# Mutating a nanobody against a CBM2 domain-containing protein

Target, a CBM2 domain-containing protein (possibly just one domain): MARRLRGHRHRHHPRPLDSWRVGFTFPDGQRVTHMWDATYGQDGTRVTATAADYNKSVAAGGKLAFGFLGSWDGTNHPPSGLTLNGRACAPV

Starting nanobody (VHH): DVQLQASGGGSVQAGGSLRLSCVASQNILSFDYMGWYRQVPGSQRERVALIVEDYKLYAGSVEGRFTISRDNAKNSIYLQMNNLKPEDSAVYYCRAQGDDGYWGQGTQVTVSS

Computed backbone of the complex, before any changes:
């Protein structure tokens, strides 16, 4: 039986960005099925979310945000290994 | 090439209602999702409502007041906007996301106090 998960990512960013890519790791075999406000890629447990053209510029102090639906079976622990533009960031 | 035609905007008093329509030039079941975004001058477009599979998602500022719906036979989505507030004033854009993303031309909504 497929189950669904919903995820939203919000980040307050102190410096302006011209574009962004968020990465994270699913620990339990979760897979993204839909993503909005970003384009996803998934390689095994690793997910990337790349900015759309309408939200890629982020002013100093601004937020970036995107959302997704996914599927899982069994356990559904939160994602880990959060990166922004290749750099590790604190869990939120 | 996909075309999205949005309509139904206009001017209303605060507390009023409007219904936006968006007609697609192809079968809307082929898209991953469709929805409504809005933009005020000087700001980026913001998400208002989406239909993704059988889920409906809303911005917190409009939840309980706006309802997104879909009519597959008419290749259309709608946004019923109730209890409108001046801060809802914006150009509203229809979006469809498949392999590529598509935007309508927008329809102006103006809410006066």
């Amino acid at each position: 039986m497929a189950r669904r998960l919903r995820g939203h990512r919000h980040r307050h960013h102190p410096r302006p960005l011209d574009s962004w890519r968020v990465g994270f790791t699913f620990p339990d075999g979760q897979r993204v099925t839909h993503m909005w406000d970003a384009t996803y890629g998934q390689d095994g447990t690793r997910v990337t979310a790349t900015a759309a053209d309408y939200n890629k510029s982020v002013a100093a102090g601004g937020k970036l945000a995107f959302g997704f639906l996914g599927s899982w079976d069994g356990t559904n622990h939160p994602p880990s290994g959060l990166t922004l533009n290749g750099r590790a960031c604190a869990p939120v | 090439d996909v075309q999205l035609q949005a309509s139904g905007g206009g001017s209303v008093q605060a507390g009023g209602s409007l219904r936006l329509s968006c007609v697609a030039s192809q079968n809307i079941l082929s898209f991953d999702y469709m929805g409504w975004y809005r933009q005020v001058p000087g700001s980026q477009r913001e998400r208002v409502a989406l239909i993704v599979e059988d889920y409906k998602l809303y911005a917190g500022s409009v939840e309980g007041r706006f309802t997104i719906s879909r009519d597959n036979a008419k290749n259309s989505i709608y946004l019923q906007m109730n209890n409108l507030k001046p801060e809802d004033s914006a150009v509203y854009y229809c979006r469809a996301q498949g392999d590529d993303g598509y935007w309508g031309q927008g329809t102006q909504v103006t809410v006066s106090s």

The target site comprises strand residues Arg4, Arg6, His8, His34, Met35, Trp36 and Leu69, and loop residues Asp37 and Tyr54 through Ser57. Numbering is sequential along each chain, not by an antibody scheme. All structures and outcomes here are computed, and none has been measured.

Each design mutates the template, meaning the best nanobody so far, and replaces it only if predicted to be better. Mutations always belong to the nanobody.

## Design 1

Q: In CDR2, Leu50 rests on target Trp36, and Val52 on target His34, Trp36 and Leu69. Is predicted binding gained or reduced with Leu50Tyr and Val52Tyr?

A: Reduced. The model cannot place this nanobody reliably, so its contacts are unknown. Two added rings may crowd the surface around target Trp36.

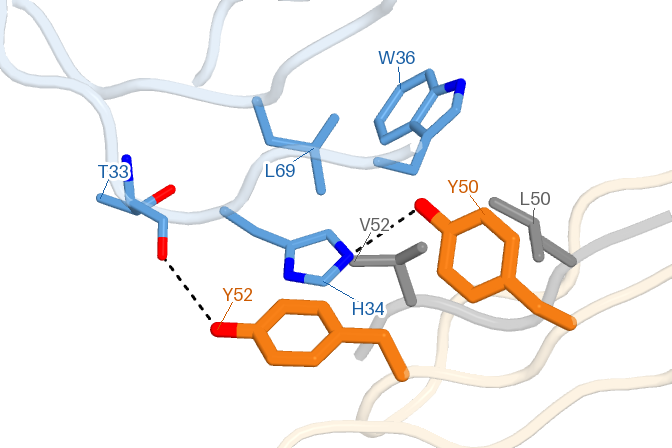
Leu50Tyr and Val52Tyr near target His34, Trp36 and Leu69, with old side chains gray, new ones orange and target residues blue. Only one of the repeated predictions is pictured each time, with dashes for its possible hydrogen bonds; the text counts only contacts that most of the models share.

## Design 2

Q: Tyr33 in CDR1 lies against target Trp36, and Asp54 in CDR2 forms a salt bridge with target Arg4. Do Tyr33Arg and Asp54Glu improve, impair or maintain binding?

A: They are predicted to maintain it. Arg33 hydrogen-bonds to the target's Met35 backbone, perhaps offsetting the lost ring, and Glu54 preserves the salt bridge.

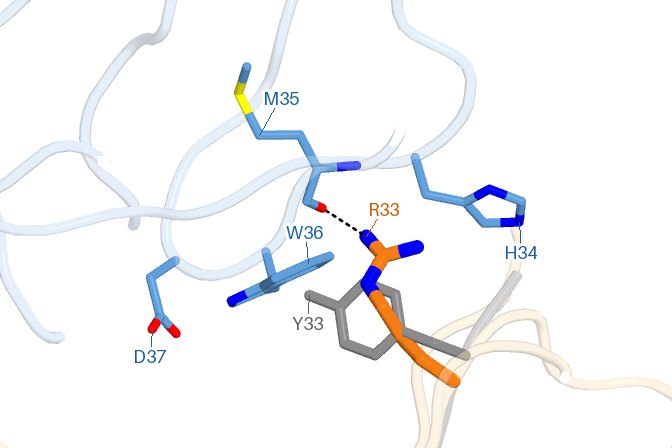
Tyr33Arg near target Met35 and Trp36.

## Design 3

Q: Tyr33 contacts target Trp36, and Leu57 in CDR2 contacts target Arg6 and Trp36. Tyr33Gln with Leu57Ile: keep, cut or indifferent?

A: Keep; predicted binding improves, making this the template. Gln33 bonds to the target's Met35 backbone, Ile57 retains only Trp36, and nanobody Tyr37 loses its hydrogen bond to target Asp37. These contacts do not readily explain the gain.

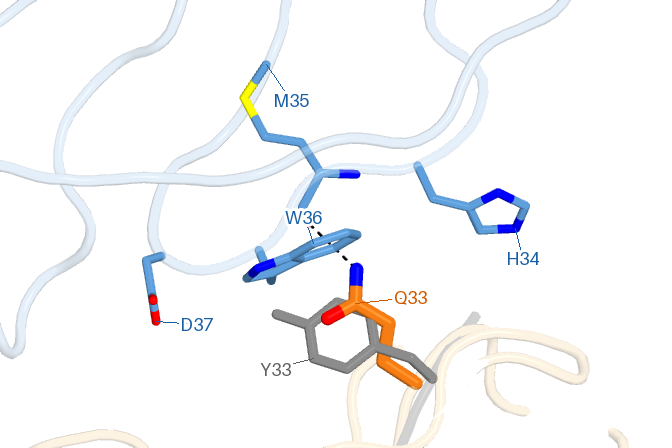
Tyr33Gln near target Met35 and Trp36.

## Design 4

Q: Ile57 sits on target Trp36, and Arg95 in CDR3 on target Tyr54. Do Ile57Tyr and Arg95Phe gain or reduce binding?

A: They reduce it in the model. Tyr57 reaches target Arg6 as well as Trp36, but Phe95 finds no stable partner. Among other shifts, nanobody Asp54 loses its salt bridge to target Arg4, which may outweigh the added packing.

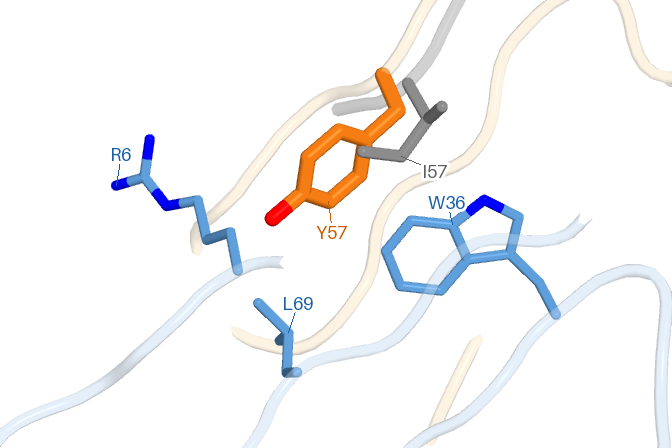
Ile57Tyr near target Arg6 and Trp36.

## Design 5

Q: Asp32 in CDR1 grazes target His34, and Ile57 rests on target Trp36. Will Asp32Arg and Ile57Thr improve, impair or maintain binding?

A: Improvement is predicted, and both carry forward. Arg32 hydrogen-bonds to the target's Thr33 backbone, while Thr57 stays on Trp36. Nanobody Tyr37 regains its bond to target Asp37, and nanobody Tyr55 adds contact with target Trp36. Arginine's reach may help, though either mutation could contribute.

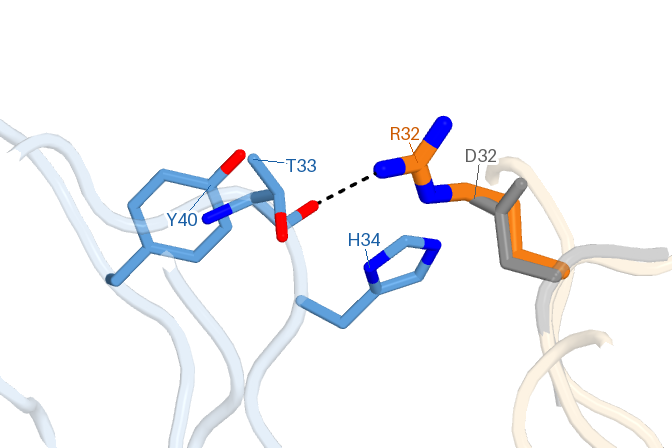
Asp32Arg near target Thr33 and His34.

## Design 6

Q: Val52 nestles among target His34, Trp36 and Leu69. What is the call on Val52Tyr: keep, cut or indifferent?

A: Cut; predicted binding worsens sharply. Tyr52 loses target Trp36, and hydrogen bonds from nanobody Arg32, Tyr37 and Glu53 disappear, although Gln33 gains one to target His34. The ring is probably too large, displacing its neighbors.

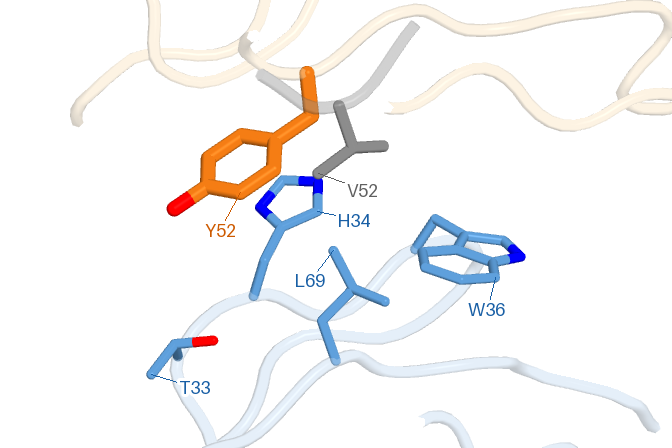
Val52Tyr near target His34, Trp36 and Leu69.

## Design 7

Q: Glu53 in CDR2 hydrogen-bonds to target His34, and Asp54 pairs with target Arg4. Is binding gained or reduced with Glu53Gln and Asp54Trp?

A: Greatly reduced, the model predicts. Gln53 touches His34 without bonding, and Trp54 lies against target Arg4, His34 and Leu69. Packing seems a poor substitute for two negative charges beside an arginine-rich strand.

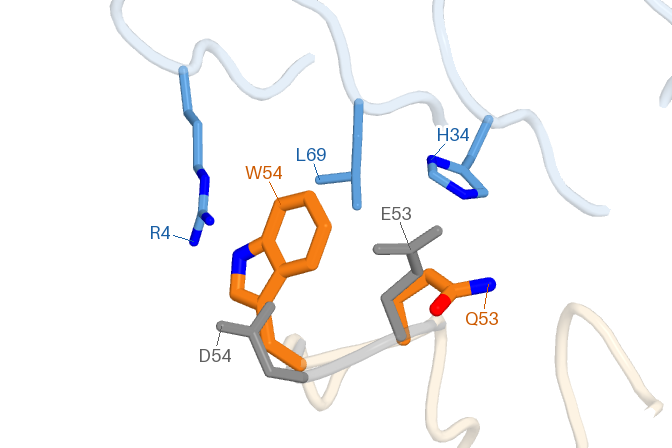
Glu53Gln and Asp54Trp near target Arg4, His34 and Leu69.

## Design 8

Q: Arg32 hydrogen-bonds to the target's Thr33 backbone. Estimate whether Arg32Leu improves, impairs or maintains binding.

A: It is expected to impair binding severely. Leu32 makes no lasting target contact. This lone mutation suggests that arginine's length and polar tip matter here, since leucine's side chain cannot hydrogen-bond.

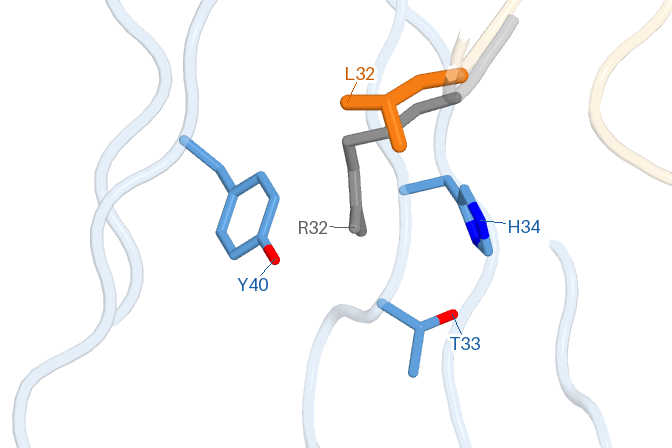
Arg32Leu near target Thr33 and His34.

## Design 9

Q: Asp54 pairs with target Arg4. Tyr55 in CDR2 covers target Arg6, Trp36 and Leu69, hydrogen-bonding to Arg6. Asp54Arg with Tyr55Leu: keep, cut or indifferent?

A: Cut; modelled binding worsens. Leu55 preserves the packing without the hydrogen bond, while Arg54 has no consistent partner. Reversing the charge that faces target Arg4 is a plausible cause, though it is not isolated.

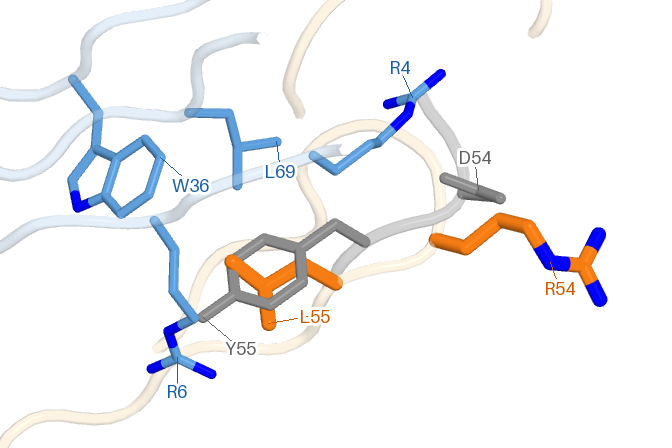
Asp54Arg and Tyr55Leu near target Arg4, Arg6, Trp36 and Leu69.

## Design 10

Q: Leu50 lies against target Trp36. Is binding gained or reduced with Leu50Ile?

A: Neither; the prediction is about unchanged. Ile50 still meets Trp36, so a similarly sized hydrophobic side chain seems sufficient. Nanobody Glu53 loses contact with target His34 at no evident cost.

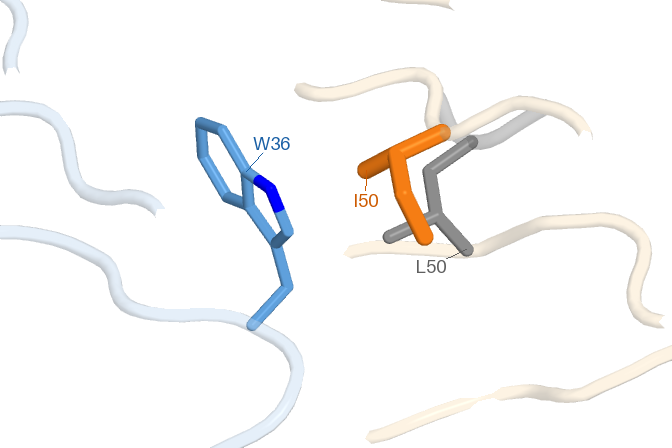
Leu50Ile near target Trp36.

## Design 11

Q: Gln33 hydrogen-bonds to the target's Met35 backbone. Does Gln33Tyr improve, impair or maintain binding?

A: Predicted binding improves, and this becomes the template. The restored Tyr33 rests on target Trp36 again. Aromatic packing apparently outweighs the backbone bond, hinting that Design 3 gained through Leu57Ile.

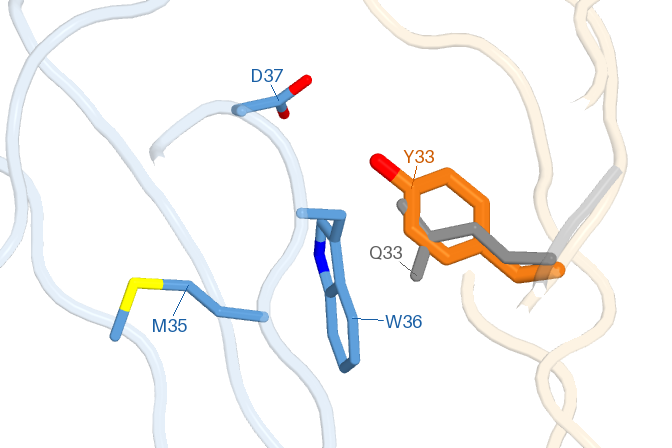
Gln33Tyr near target Met35 and Trp36.

## Design 12

Q: Val52 contacts target His34, Trp36 and Leu69. Keep, cut or indifferent on Val52Leu?

A: Cut; computed binding worsens. Leu52 loses target Leu69, and nanobody Gln44 and Glu53 lose some packing. As with tyrosine, a side chain larger than valine seems to fit poorly.

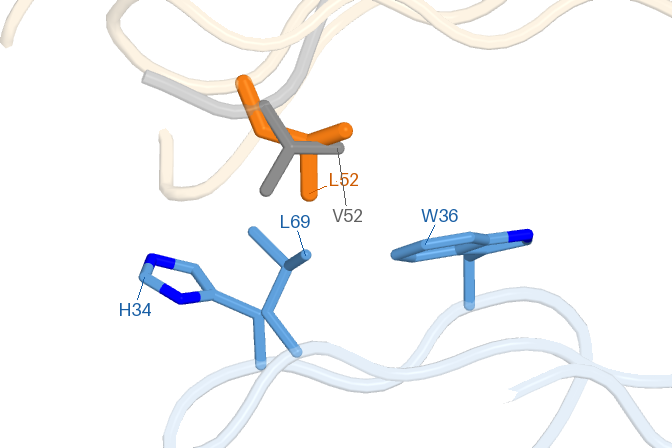
Val52Leu near target His34, Trp36 and Leu69.

## Design 13

Q: Leu50 rests on target Trp36, and Tyr55 on target Arg6, Trp36 and Leu69. Do Leu50Thr and Tyr55Phe gain or reduce binding?

A: A large reduction is predicted. Thr50 only brushes Trp36, Phe55 loses Arg6, and nanobody Val52 also comes off Trp36. Thinning the hydrophobic cover over this tryptophan may be responsible.

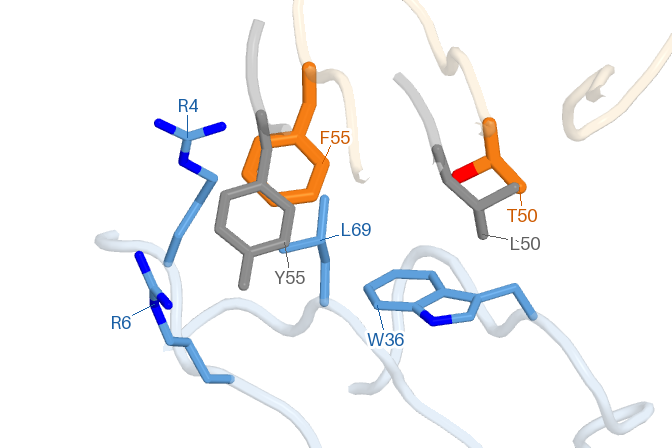
Leu50Thr and Tyr55Phe near target Arg6, Trp36 and Leu69.

## Design 14

Q: Tyr33 meets target Trp36, and Glu53 hydrogen-bonds to target His34. Will Tyr33His and Glu53Asp improve, impair or maintain binding?

A: They impair it in the model. His33 stays on Trp36, but Asp53 scarcely reaches His34. The smaller ring, the shorter acid or both may loosen the fit.

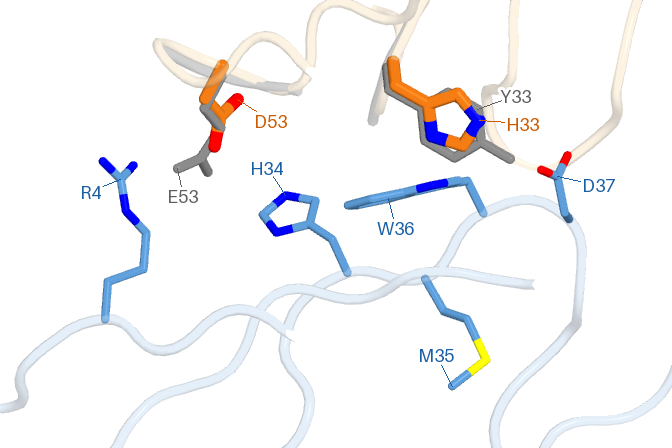
Tyr33His and Glu53Asp near target His34 and Trp36.

## Design 15

Q: Arg95 now only skims target Tyr54. Arg95Lys: keep, cut or indifferent?

A: Indifferent; predicted binding is flat. Lys95 gains a hydrogen bond to Tyr54, but it seems to add little, perhaps because water competes for it.

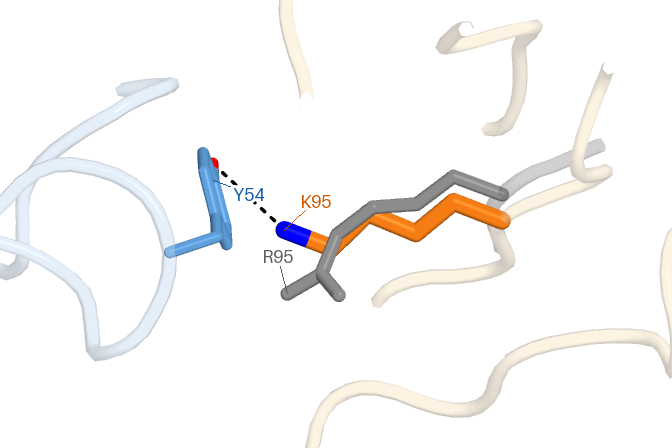
Arg95Lys near target Tyr54.

## Design 16

Q: Tyr55 covers target Arg6, Trp36 and Leu69, while Arg95 grazes target Tyr54. Is binding gained or reduced with Tyr55Leu and Arg95Ala?

A: Neither; modelled binding holds about steady. Leu55 keeps all three partners, and Ala95 has none. Position 55 appears not to require a ring, which points toward Asp54Arg as the liability in Design 9.

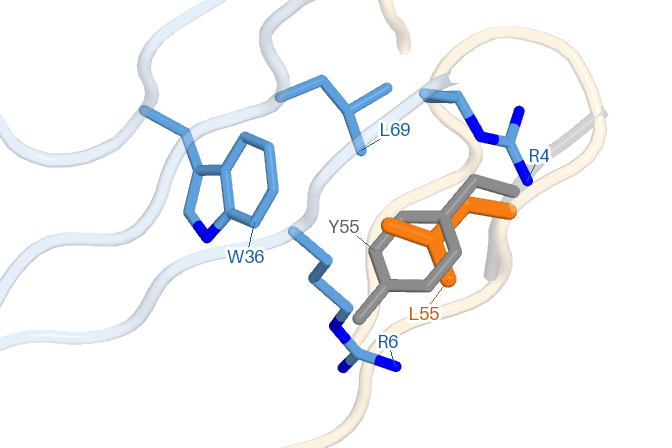
Tyr55Leu near target Arg6, Trp36 and Leu69.

## Design 17

Q: Tyr33 lies on target Trp36, and Arg95 brushes target Tyr54. Estimate whether Tyr33Arg and Arg95Pro improve, impair or maintain binding.

A: Severe impairment is predicted. Arg33 bonds to the target's Met35 backbone, and Pro95 makes no stable contact. Nanobody Arg45 gains a salt bridge to target Asp53, but framework Tyr37 loses its hydrogen bonds to target Asp37 and Tyr54. Proline may distort the base of CDR3, compounding the lost ring.

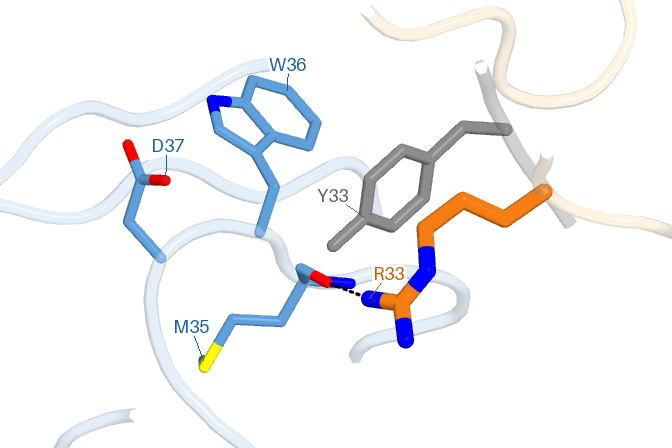
Tyr33Arg near target Met35 and Trp36.

## Design 18

Q: Tyr55 spans target Arg6, Trp36 and Leu69, and Thr57 touches target Trp36. Tyr55Arg with Thr57Asp: keep, cut or indifferent?

A: Cut; predicted binding worsens. Arg55 retains only Leu69, Asp57 stays on Trp36, and nanobody Asp54 loses its salt bridge to target Arg4. The nearby target arginines may repel Arg55, and aspartate may suit tryptophan poorly.

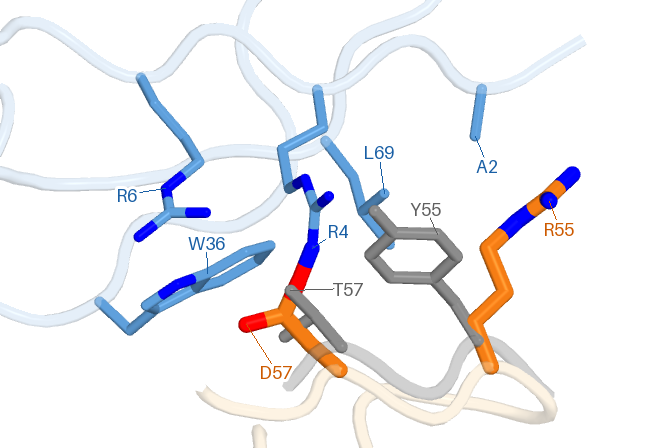
Tyr55Arg and Thr57Asp near target Arg4, Arg6, Trp36 and Leu69.

## What this target wants

The best nanobody overall is Design 11: DVQLQASGGGSVQAGGSLRLSCVASQNILSFRYMGWYRQVPGSQRERVALIVEDYKTYAGSVEGRFTISRDNAKNSIYLQMNNLKPEDSAVYYCRAQGDDGYWGQGTQVTVSS

It differs from the start by Asp32Arg and Leu57Thr, has a confidently modelled interface, and is predicted to bind far better.

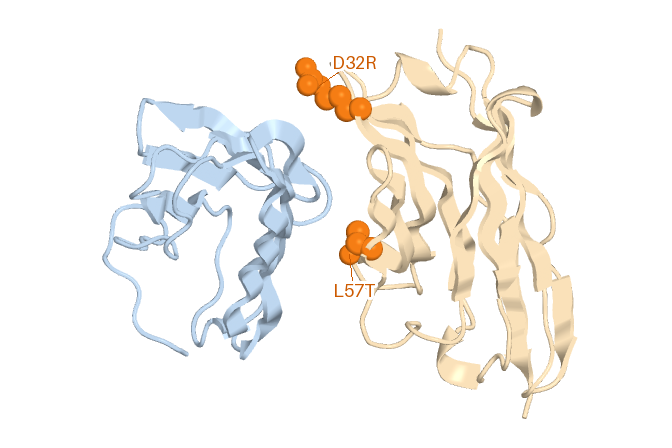
The final complex, with the target pale blue, the nanobody pale orange and side chains that differ from the start as orange spheres.

The predictions favor surrounding target Trp36 with nanobody tyrosine at 33, leucine or isoleucine at 50, valine at 52, tyrosine or leucine at 55, and compact threonine at 57.

Around this core, they favor an acid at 54 for target Arg4, glutamate at 53 for target His34, and arginine at 32, which in the final model lies against target His34 instead of bonding to Thr33. Framework Tyr37, Gln44, Arg47 and Trp103, never mutated here, hold the target loops around Asp37 and Tyr54. Nanobody position 95 appears to tolerate lysine or alanine.

The clearest things to avoid are larger side chains at 52 and leucine at 32. Paired mutations also argue, less directly, against threonine at 50, losing the acid at 54, arginine at 55 and proline at 95.